# Mutating a minibinder against a Ferrovum methyltransferase

The target is methylated-DNA--[protein]-cysteine S-methyltransferase from unclassified Ferrovum, possibly a single domain of it.

Target sequence: MTNSIYFYITRLSPWGYMGVVCEGTTLLRIDVKSSLEELHLFLLSHYPLMEQSNILKTIADEVIHLIHNPTYVIHNAYRLEGTVFQQKVWHAILTIPVGSVKTYQVIAQEIRHTRAVRAVGTACGANPLPFIVPCHRVVGSSGKLGGFGLGIEFKRELLAKEGITYFL

Starting binder: MSLSEMTDAELRRLYRRARRYRRRGLRRRRRRRDDDDDDDADADDDDRDIIIFARLIALILTEQFLREEAQQ

Backbone model:
């Protein structure tokens, strides 16, 4: 009964399906996939003992609200689990305000690992709580959008809601 | 034997069984990592079982989601 892990999945048009995973009601992971089966498999690979729980619907609804309203501040508790390096990257990303971007190089400089630009990109891709940790606001140099764990078109749409348009 | 042809009760029973088998495979893999007497053939069988039952669990969860959505 320790470490009870719950999940809830809902449709997130037009991108597919969104899943939230919690320990109790503390958010551990958010993910979006175009395929329900792929989403279930992905979450099961990280949380093999997870159980579906409709109690999490209100948490999922709050995340959906954040996706559509980027100035909204999430009230539900969450926990970032990762290496020391990942934590440094994600906390630097948390400081990027709505309507602003930083490059992978600037993030690397801010965490005092100026040579680790590629590793910063990898840590961005490993972000377990997209939207809350706004990794879509981390972009490449010279107008390049860079990658996004949930798909580059989704990243472009998130930035556009914030008044940021990039051409690649 | 399509999941769509099963009753809700049959589907829940299959789900519980699939979870039990997968949990058993995960437990056996964990014990082998702690023991130097590991057999490569048994390790491959356990990994295959863990993957097969993960896929089955995912299919069951997907069918349950679609049934719930259809009742809206």
């Amino acid at each position: 009964m320790t470490n009870s892990i719950y999940f809830y999945i809902t449709r997130l048009s037009p991108w597919g399906y969104m899943g939230v995973v919690c320990e109790g009601t503390t958010l551990l992971r958010i993910d979006v996939k175009s395929s329900l089966e792929e989403l279930h498999l992905f979450l099961l690979s990280h949380y093999p003992l997870m159980e579906q729980s409709n109690i999490l619907k209100t948490i999922a609804d709050e995340v959906i609200h954040l996706i559509h309203n980027p100035t909204y501040v999430i009230h539900n508790a969450y926990r970032l689990e990762g290496t020391v390096f990942q934590q440094k990257v994600w906390h630097a990303i948390l400081t990027i305000p709505v309507g602003s971007v930083k490059t992978y190089q600037v993030i690397a400089q801010e965490i005092r690992h100026t040579r680790a630009v590629r590793a910063v990109g990898t840590a961005c891709g490993a972000n377990p709580l997209p939207f809350i940790v706004p990794c879509h606001r981390v972009v490449g140099s010279s107008g390049k959008l860079g990658g996004f764990g949930l798909g580059i078109e989704f990243k472009r749409e998130l930035l556009a809601k914030e008044g940021i348009t990039y051409f690649l | 034997m399509s999941l769509s042809e099963m009753t809700d009760a049959e589907l829940r029973r299959l789900y519980r069984r699939a979870r039990r088998y997968r949990r058993r495979g995960l437990r056996r893999r964990r014990r082998r990592r702690d023991d130097d007497d590991d057999d490569d053939a048994d390790a491959d069988d356990d990994d295959r079982d863990i993957i097969i039952f993960a896929r089955l669990i995912a299919l069951i969860l997907t069918e349950q989601f679609l049934r719930e959505e259809a009742q809206q």

All structures here are predicted, and every binding outcome is computed from their interfaces rather than measured.

## Phe65 to Leu

Q: What consequence does Phe65 to Leu have for binding?

A: Binding is predicted to become weaker than in the starting design. The binder's Phe65, on its second helix, rests against target Ile9, Thr10, Tyr17 and Leu36. Leucine reaches Arg11 but loses Ile9 and Leu36, and the binder shifts. The smaller side chain probably fills this largely hydrophobic patch less well.

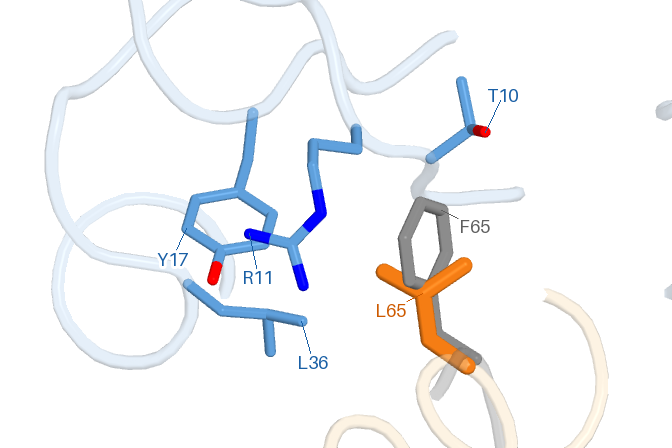
Phe65 to Leu near target Thr10, Arg11, Tyr17 and Leu36, with the old binder laid onto the new pose (old side chain gray, new orange, target residues blue). Only one of the repeated predictions is pictured each time, with dashes for its possible hydrogen bonds; the description keeps to bonds found in a majority of the models.

## Ala54 to Leu

Q: What is the expected effect of Ala54 to Leu?

A: It is expected to diminish binding. Alanine, on the second helix, only grazes target Leu41 and Leu44, whereas leucine settles against Leu44 and Pro48. However, binder Arg19 loses its hydrogen bonds to the target backbone, so the added bulk may disturb neighbouring contacts.

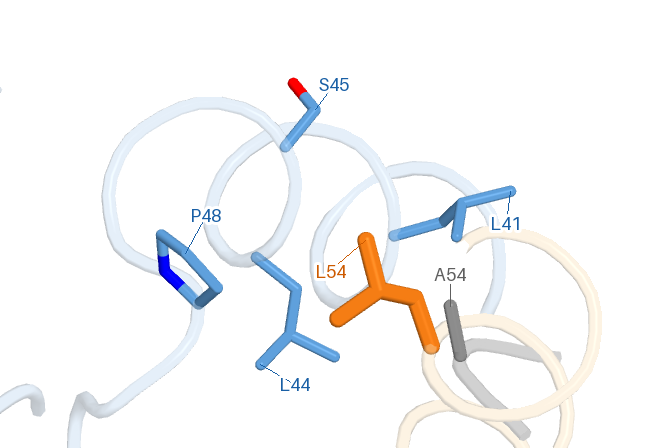
Ala54 to Leu beside target Leu41, Leu44 and Pro48.

## Arg19 to Gln, Arg55 to Gln, Glu68 to Gln, Glu69 to Lys

Q: How do these mutations affect complex formation?

A: It is predicted to be strongly disfavoured. Binder Arg19, on the first helix, gives up backbone hydrogen bonds to target Leu49 and Met50 and a salt bridge to Glu51. Lys69 cannot replace glutamate's salt bridge to target Arg11. Positions 55 and 68 remain marginal, so lost polar pairing is a plausible cause.

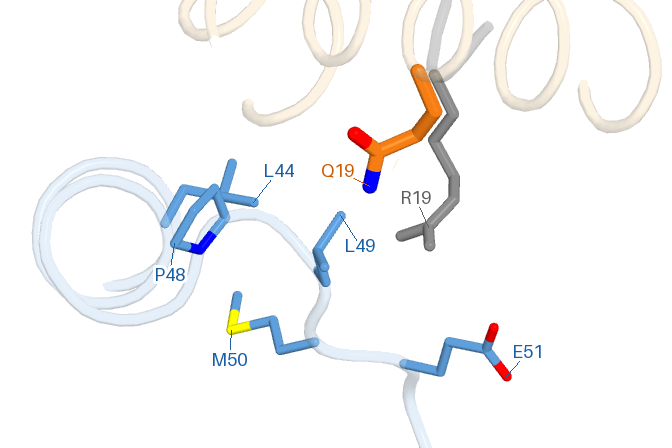
Arg19 to Gln near target Leu49, Met50 and Glu51.

## Arg22 to Asp, Leu59 to Glu, Leu61 to Phe, Leu66 to Thr

Q: Would this variant hurt the binder's grip?

A: Yes, severely, in the prediction. Asp22 and Thr66 give up most of their predecessors' contacts, and Glu59 puts negative charge beside target Glu37. Phe61 adds packing with target Ile9 and Leu36, but any benefit is outweighed.

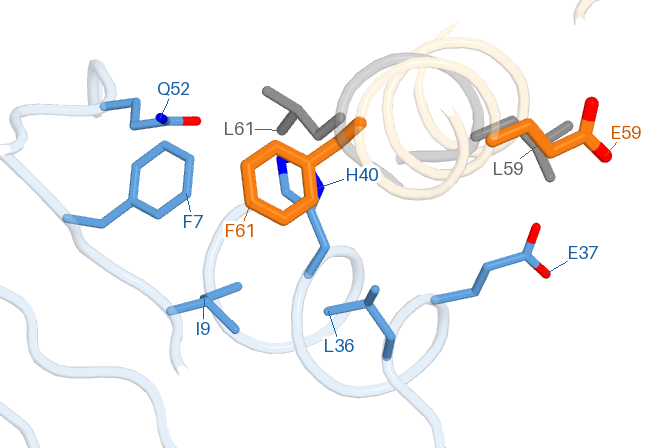
Leu61 to Phe and Leu59 to Glu near target Phe7, Ile9, Leu36, Glu37 and His40.

## Arg22 to Phe

Q: What consequence does Arg22 to Phe have?

A: Predicted binding becomes stronger, and this variant replaces the starting design as the current lead. Arginine, on the first helix, hydrogen-bonds to the backbone of target Leu44 and touches Pro48. Phenylalanine gives up that bond but lies against both residues, whose nonpolar side chains probably suit an aromatic ring.

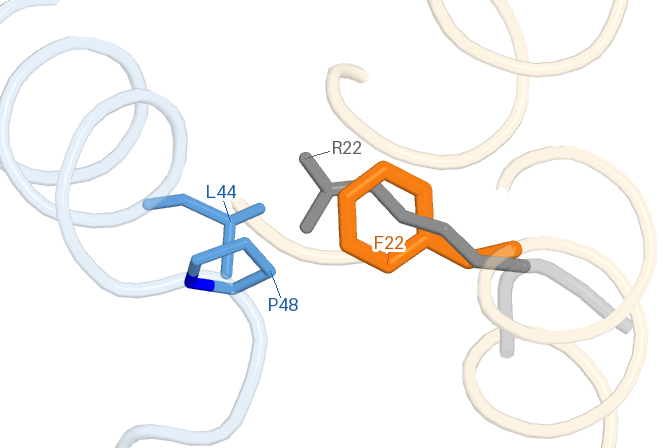
Arg22 to Phe beside target Leu44 and Pro48.

## Phe65 to Tyr

Q: What effect should we expect from Phe65 to Tyr?

A: Essentially none is expected, so the current lead stays. Tyrosine keeps the ring against target Ile9, Tyr17 and Leu36, while exchanging contact with Thr10 for a hydrogen bond to the backbone of Arg11. The trade appears even.

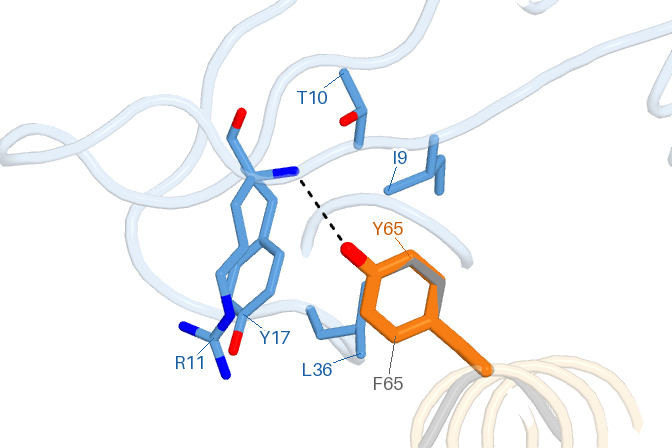
Phe65 to Tyr among target Ile9, Thr10, Arg11, Tyr17 and Leu36.

## Arg19 to His, Ile57 to Val, Leu61 to Ala, Glu69 to Gln

Q: What happens to complex formation with this set?

A: It is predicted to be heavily disfavoured, with no reliable placement of the binder. The mutations remove both salt-bridging residues and shrink side chains that cover target Leu44, Phe7 and His40. Their individual costs cannot be separated.

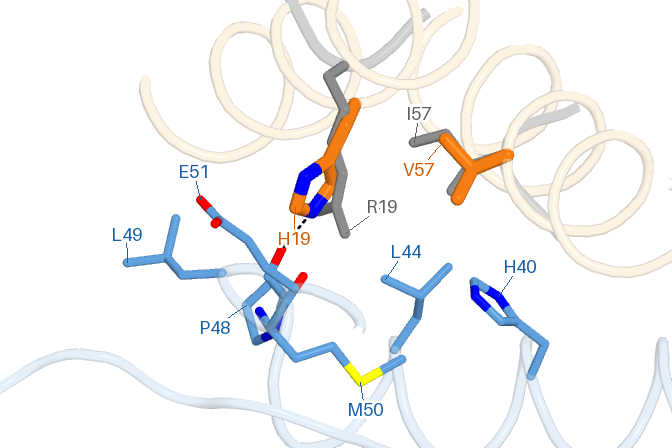
Arg19 to His and Ile57 to Val near target His40, Leu44 and Glu51.

## Arg67 to Asn

Q: Would Arg67 to Asn hurt the binder's grip?

A: Yes, predicted binding falls sharply, and the model cannot settle on a complex. Binder Arg67 has no lasting contact with the target, so contacts do not explain this. Asparagine is a poor helix former and might unsettle the second helix.

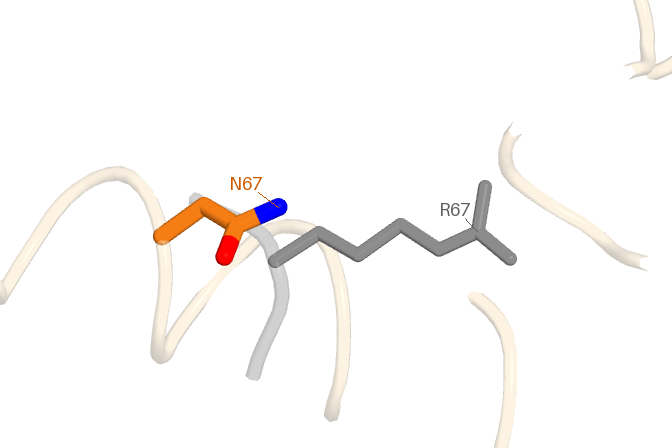
Arg67 to Asn, with no target residue close enough to draw.

## Arg19 to Glu

Q: What does Arg19 to Glu do to binding?

A: Binding is predicted to weaken. In the current lead, arginine bonds to the backbone of target Pro48 and Met50 and pairs with Glu51. Glutamate holds none of these, and binder Tyr15 also loses its hydrogen bond to Glu51. An acid seems ill suited to backbone carbonyls and another acid.

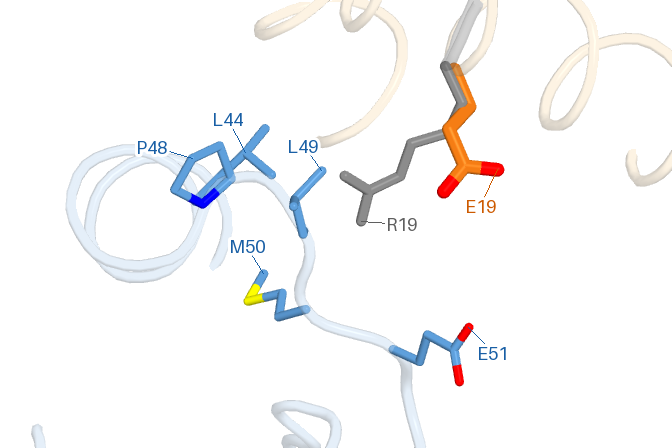
Arg19 to Glu near target Pro48, Met50 and Glu51.

## Arg19 to Tyr, Ile57 to Val, Glu68 to Leu, Glu69 to Lys

Q: What is the expected effect of this combination?

A: It is expected to diminish binding greatly, leaving the binder's position uncertain. Tyr19 lacks the charge to pair with target Glu51, and Lys69 shares the charge of target Arg11. Either could contribute, as could the other two mutations.

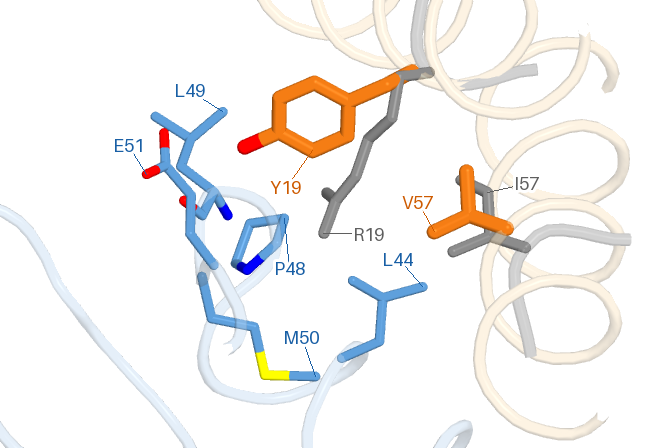
Arg19 to Tyr and Ile57 to Val near target Leu44, Pro48 and Glu51.

## Arg55 to Ala

Q: How does Arg55 to Ala affect complex formation?

A: It is predicted to leave it about the same, and the mutation is not kept. Arginine leans on target Leu41, which alanine scarcely reaches. That contact appears dispensable.

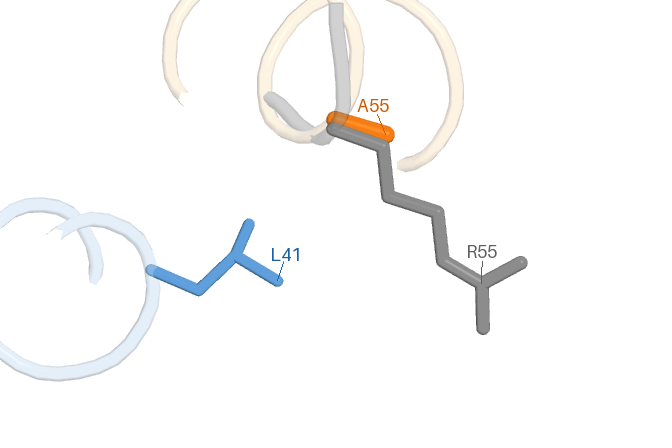
Arg55 to Ala beside target Leu41.

## Arg19 to Leu, Ile57 to Thr, Phe65 to Ile, Glu68 to Phe

Q: Would this variant loosen the binder's hold?

A: No, predicted binding holds roughly steady, and the current lead stays. The binder shifts: Leu19 meets target Leu44, Thr57 meets His40, Ile65 keeps Ile9 and Tyr17, and Phe68 reaches Lys57. Binder Tyr15 moves from target Glu51 to Phe7 and His40. New contacts may offset the lost ones, including those of Arg19.

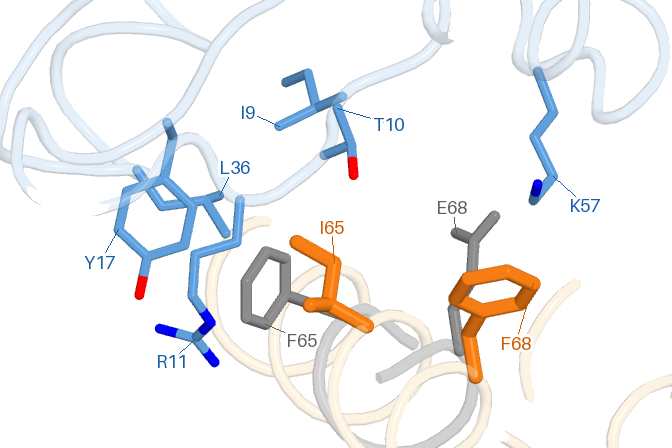
Phe65 to Ile and Glu68 to Phe near target Ile9, Tyr17 and Lys57, with the old binder laid onto the new pose.

## Asp45 to Ala, Leu59 to Ala, Glu63 to Gln, Phe65 to Tyr

Q: What consequence do these mutations have together?

A: Predicted binding becomes stronger, and all four enter the current lead. Tyr65 again bonds to the backbone of target Arg11, but it was neutral alone. Ala59 largely withdraws from target Glu37, and positions 45 and 63 have no stable target contact. Removing two acids and a leucine beside a charged residue may help, though the contacts do not settle the cause.

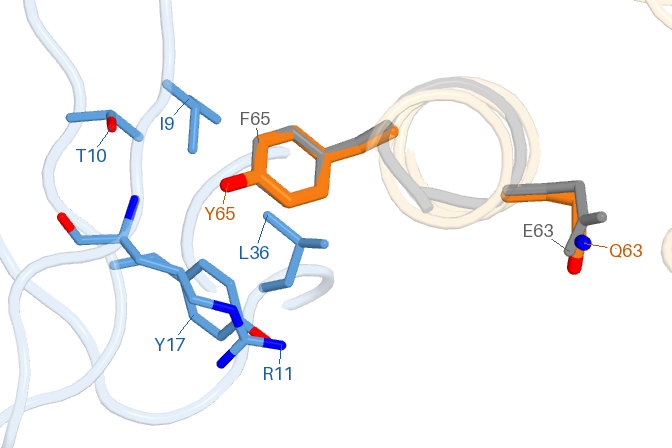
Phe65 to Tyr and Glu63 to Gln, with target Ile9, Arg11, Tyr17 and Leu36.

## Phe22 to Leu, Arg23 to Lys, Arg55 to Asn, Tyr65 to Lys

Q: What effect is expected from this variant?

A: Binding is expected to diminish drastically, and no dependable complex emerges. Two interface rings disappear, and Lys65 brings charge to the position facing target Ile9, Tyr17 and Leu36. Contacts with target Leu49 and Leu41, from positions 23 and 55, may suffer too.

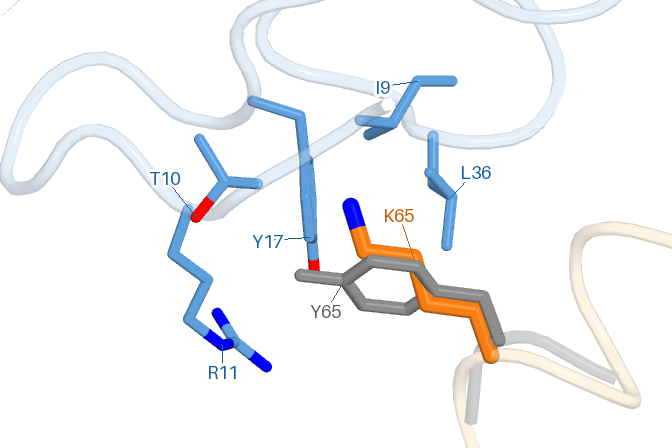
Tyr65 to Lys near target Ile9, Tyr17 and Leu36, laid onto the earlier design's pose.

## Arg19 to His, Arg23 to Asn, Ala58 to Lys, Leu61 to Ile

Q: What is the outlook for complex formation here?

A: It is predicted to be strongly disfavoured, with no trustworthy arrangement. Both replaced arginines engage the target loop from Pro48 to Glu51. Ala58 sits against target His40 and Leu41, where lysine may not fit, and branched Ile61 could alter packing on Phe7. None is tested alone.

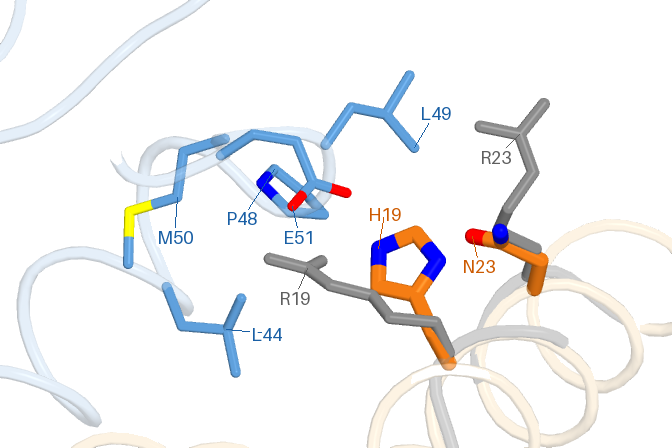
Arg19 to His and Arg23 to Asn near target Pro48, Leu49 and Glu51, laid onto the earlier design's pose.

## Gly25 to Ala

Q: Would Gly25 to Ala hurt the binder's grip?

A: No, modelled binding stays about level, and the mutation is not adopted. Alanine generally favours helices, but neither residue at this first-helix position engages the target.

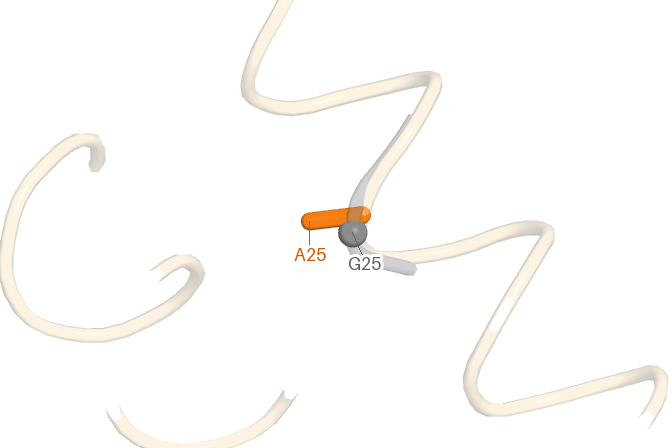
Gly25 to Ala, with no target residue within drawing range.

## Ala54 to Gly, Ile57 to Val, Leu61 to Asn, Glu69 to Gln

Q: What do these mutations do to binding?

A: Predicted binding becomes much weaker, and the binder has no assured placement. Val57 and Asn61 offer less nonpolar surface to target Leu44 and Phe7, Gln69 lacks the charge that pairs with Arg11, and glycine may loosen the helix. The costs could be cumulative.

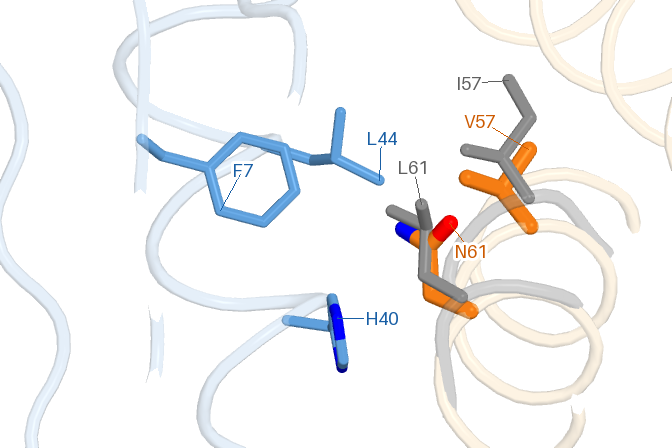
Leu61 to Asn and Ile57 to Val near target Phe7, His40 and Leu44.

## Phe22 to Leu, Ala54 to Gln, Ala59 to Gly, Tyr65 to Arg

Q: What should we expect from this combination?

A: Binding is expected to fall steeply, with no convincing complex. The rings at 22 and 65 are again removed, and Arg65 could repel target Arg11. Bulk at 54 and a helix-weakening glycine at 59 are also possible culprits.

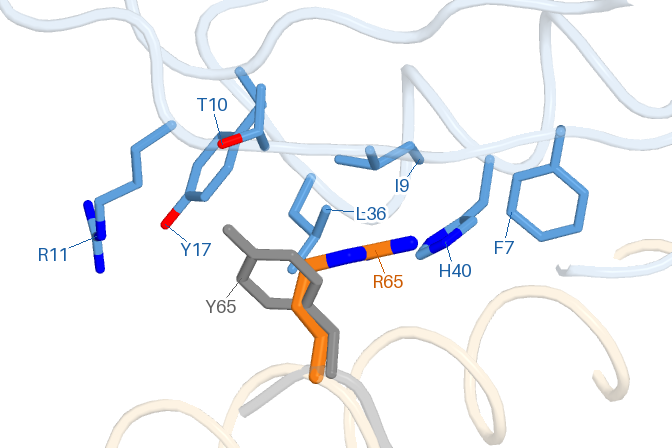
Tyr65 to Arg near target Ile9, Arg11, Tyr17 and Leu36, laid onto the earlier design's pose.

## Asp44 to Ala

Q: How does Asp44 to Ala affect complex formation?

A: It is predicted to be largely unaffected, so the current lead stays. Binder position 44 has no persistent target contact with either residue. The salt bridge from binder Arg19 to target Glu51 disappears without evident cost, suggesting that this bridge alone is not decisive.

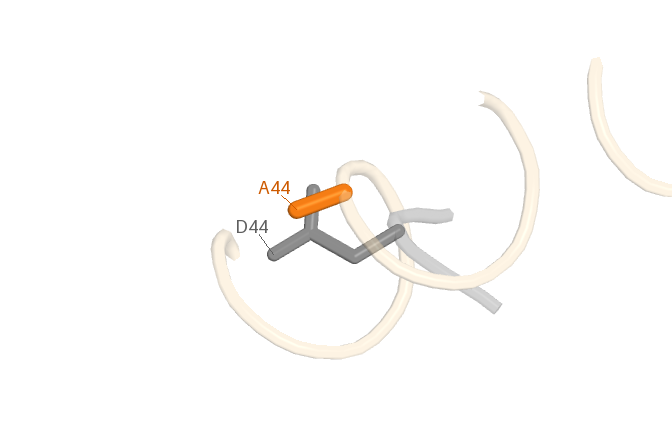
Asp44 to Ala, with no target residue near enough to show.

## What this target wants from a binder

The best design carries Arg22 to Phe, Asp45 to Ala, Leu59 to Ala, Glu63 to Gln and Phe65 to Tyr. Its interface is confidently modelled, and it is predicted to bind better than the starting design.

Final binder: MSLSEMTDAELRRLYRRARRYFRRGLRRRRRRRDDDDDDDADADADDRDIIIFARLIAAILTQQYLREEAQQ

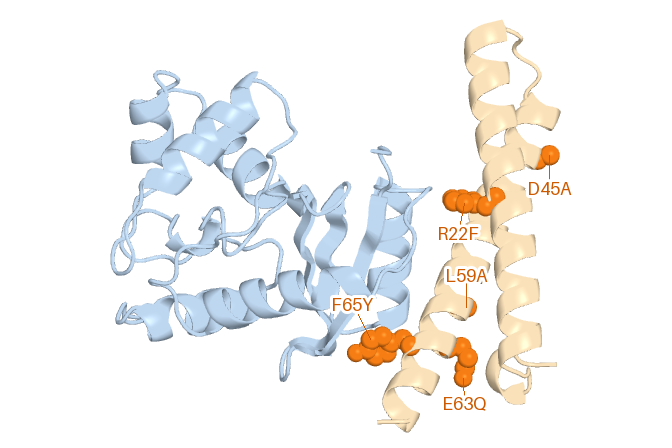
The final complex, with the target pale blue, the binder pale orange and side chains that differ from the start as orange spheres.

The predictions favour two aromatic anchors on the binder: Phe22 against target Leu44 and Pro48, and Phe or Tyr at 65 against target Ile9, Tyr17 and Leu36. Between them, nonpolar Ile57 and Leu61 and small Ala54 and Ala58 face target Phe7, His40, Leu41 and Leu44, while binder Thr62 hydrogen-bonds to His40.

At the edges, the favoured design keeps Tyr15 and Arg19 toward the target loop bearing Glu51, and Glu69 opposite target Arg11, although Glu69 is never mutated alone and a shifted pose manages without Arg19.

The predictions argue against an acid at binder position 19, leucine at 54 or 65, and asparagine at 67. Less directly, they discourage charged side chains at 65 and stripping several packing residues or salt bridges at once.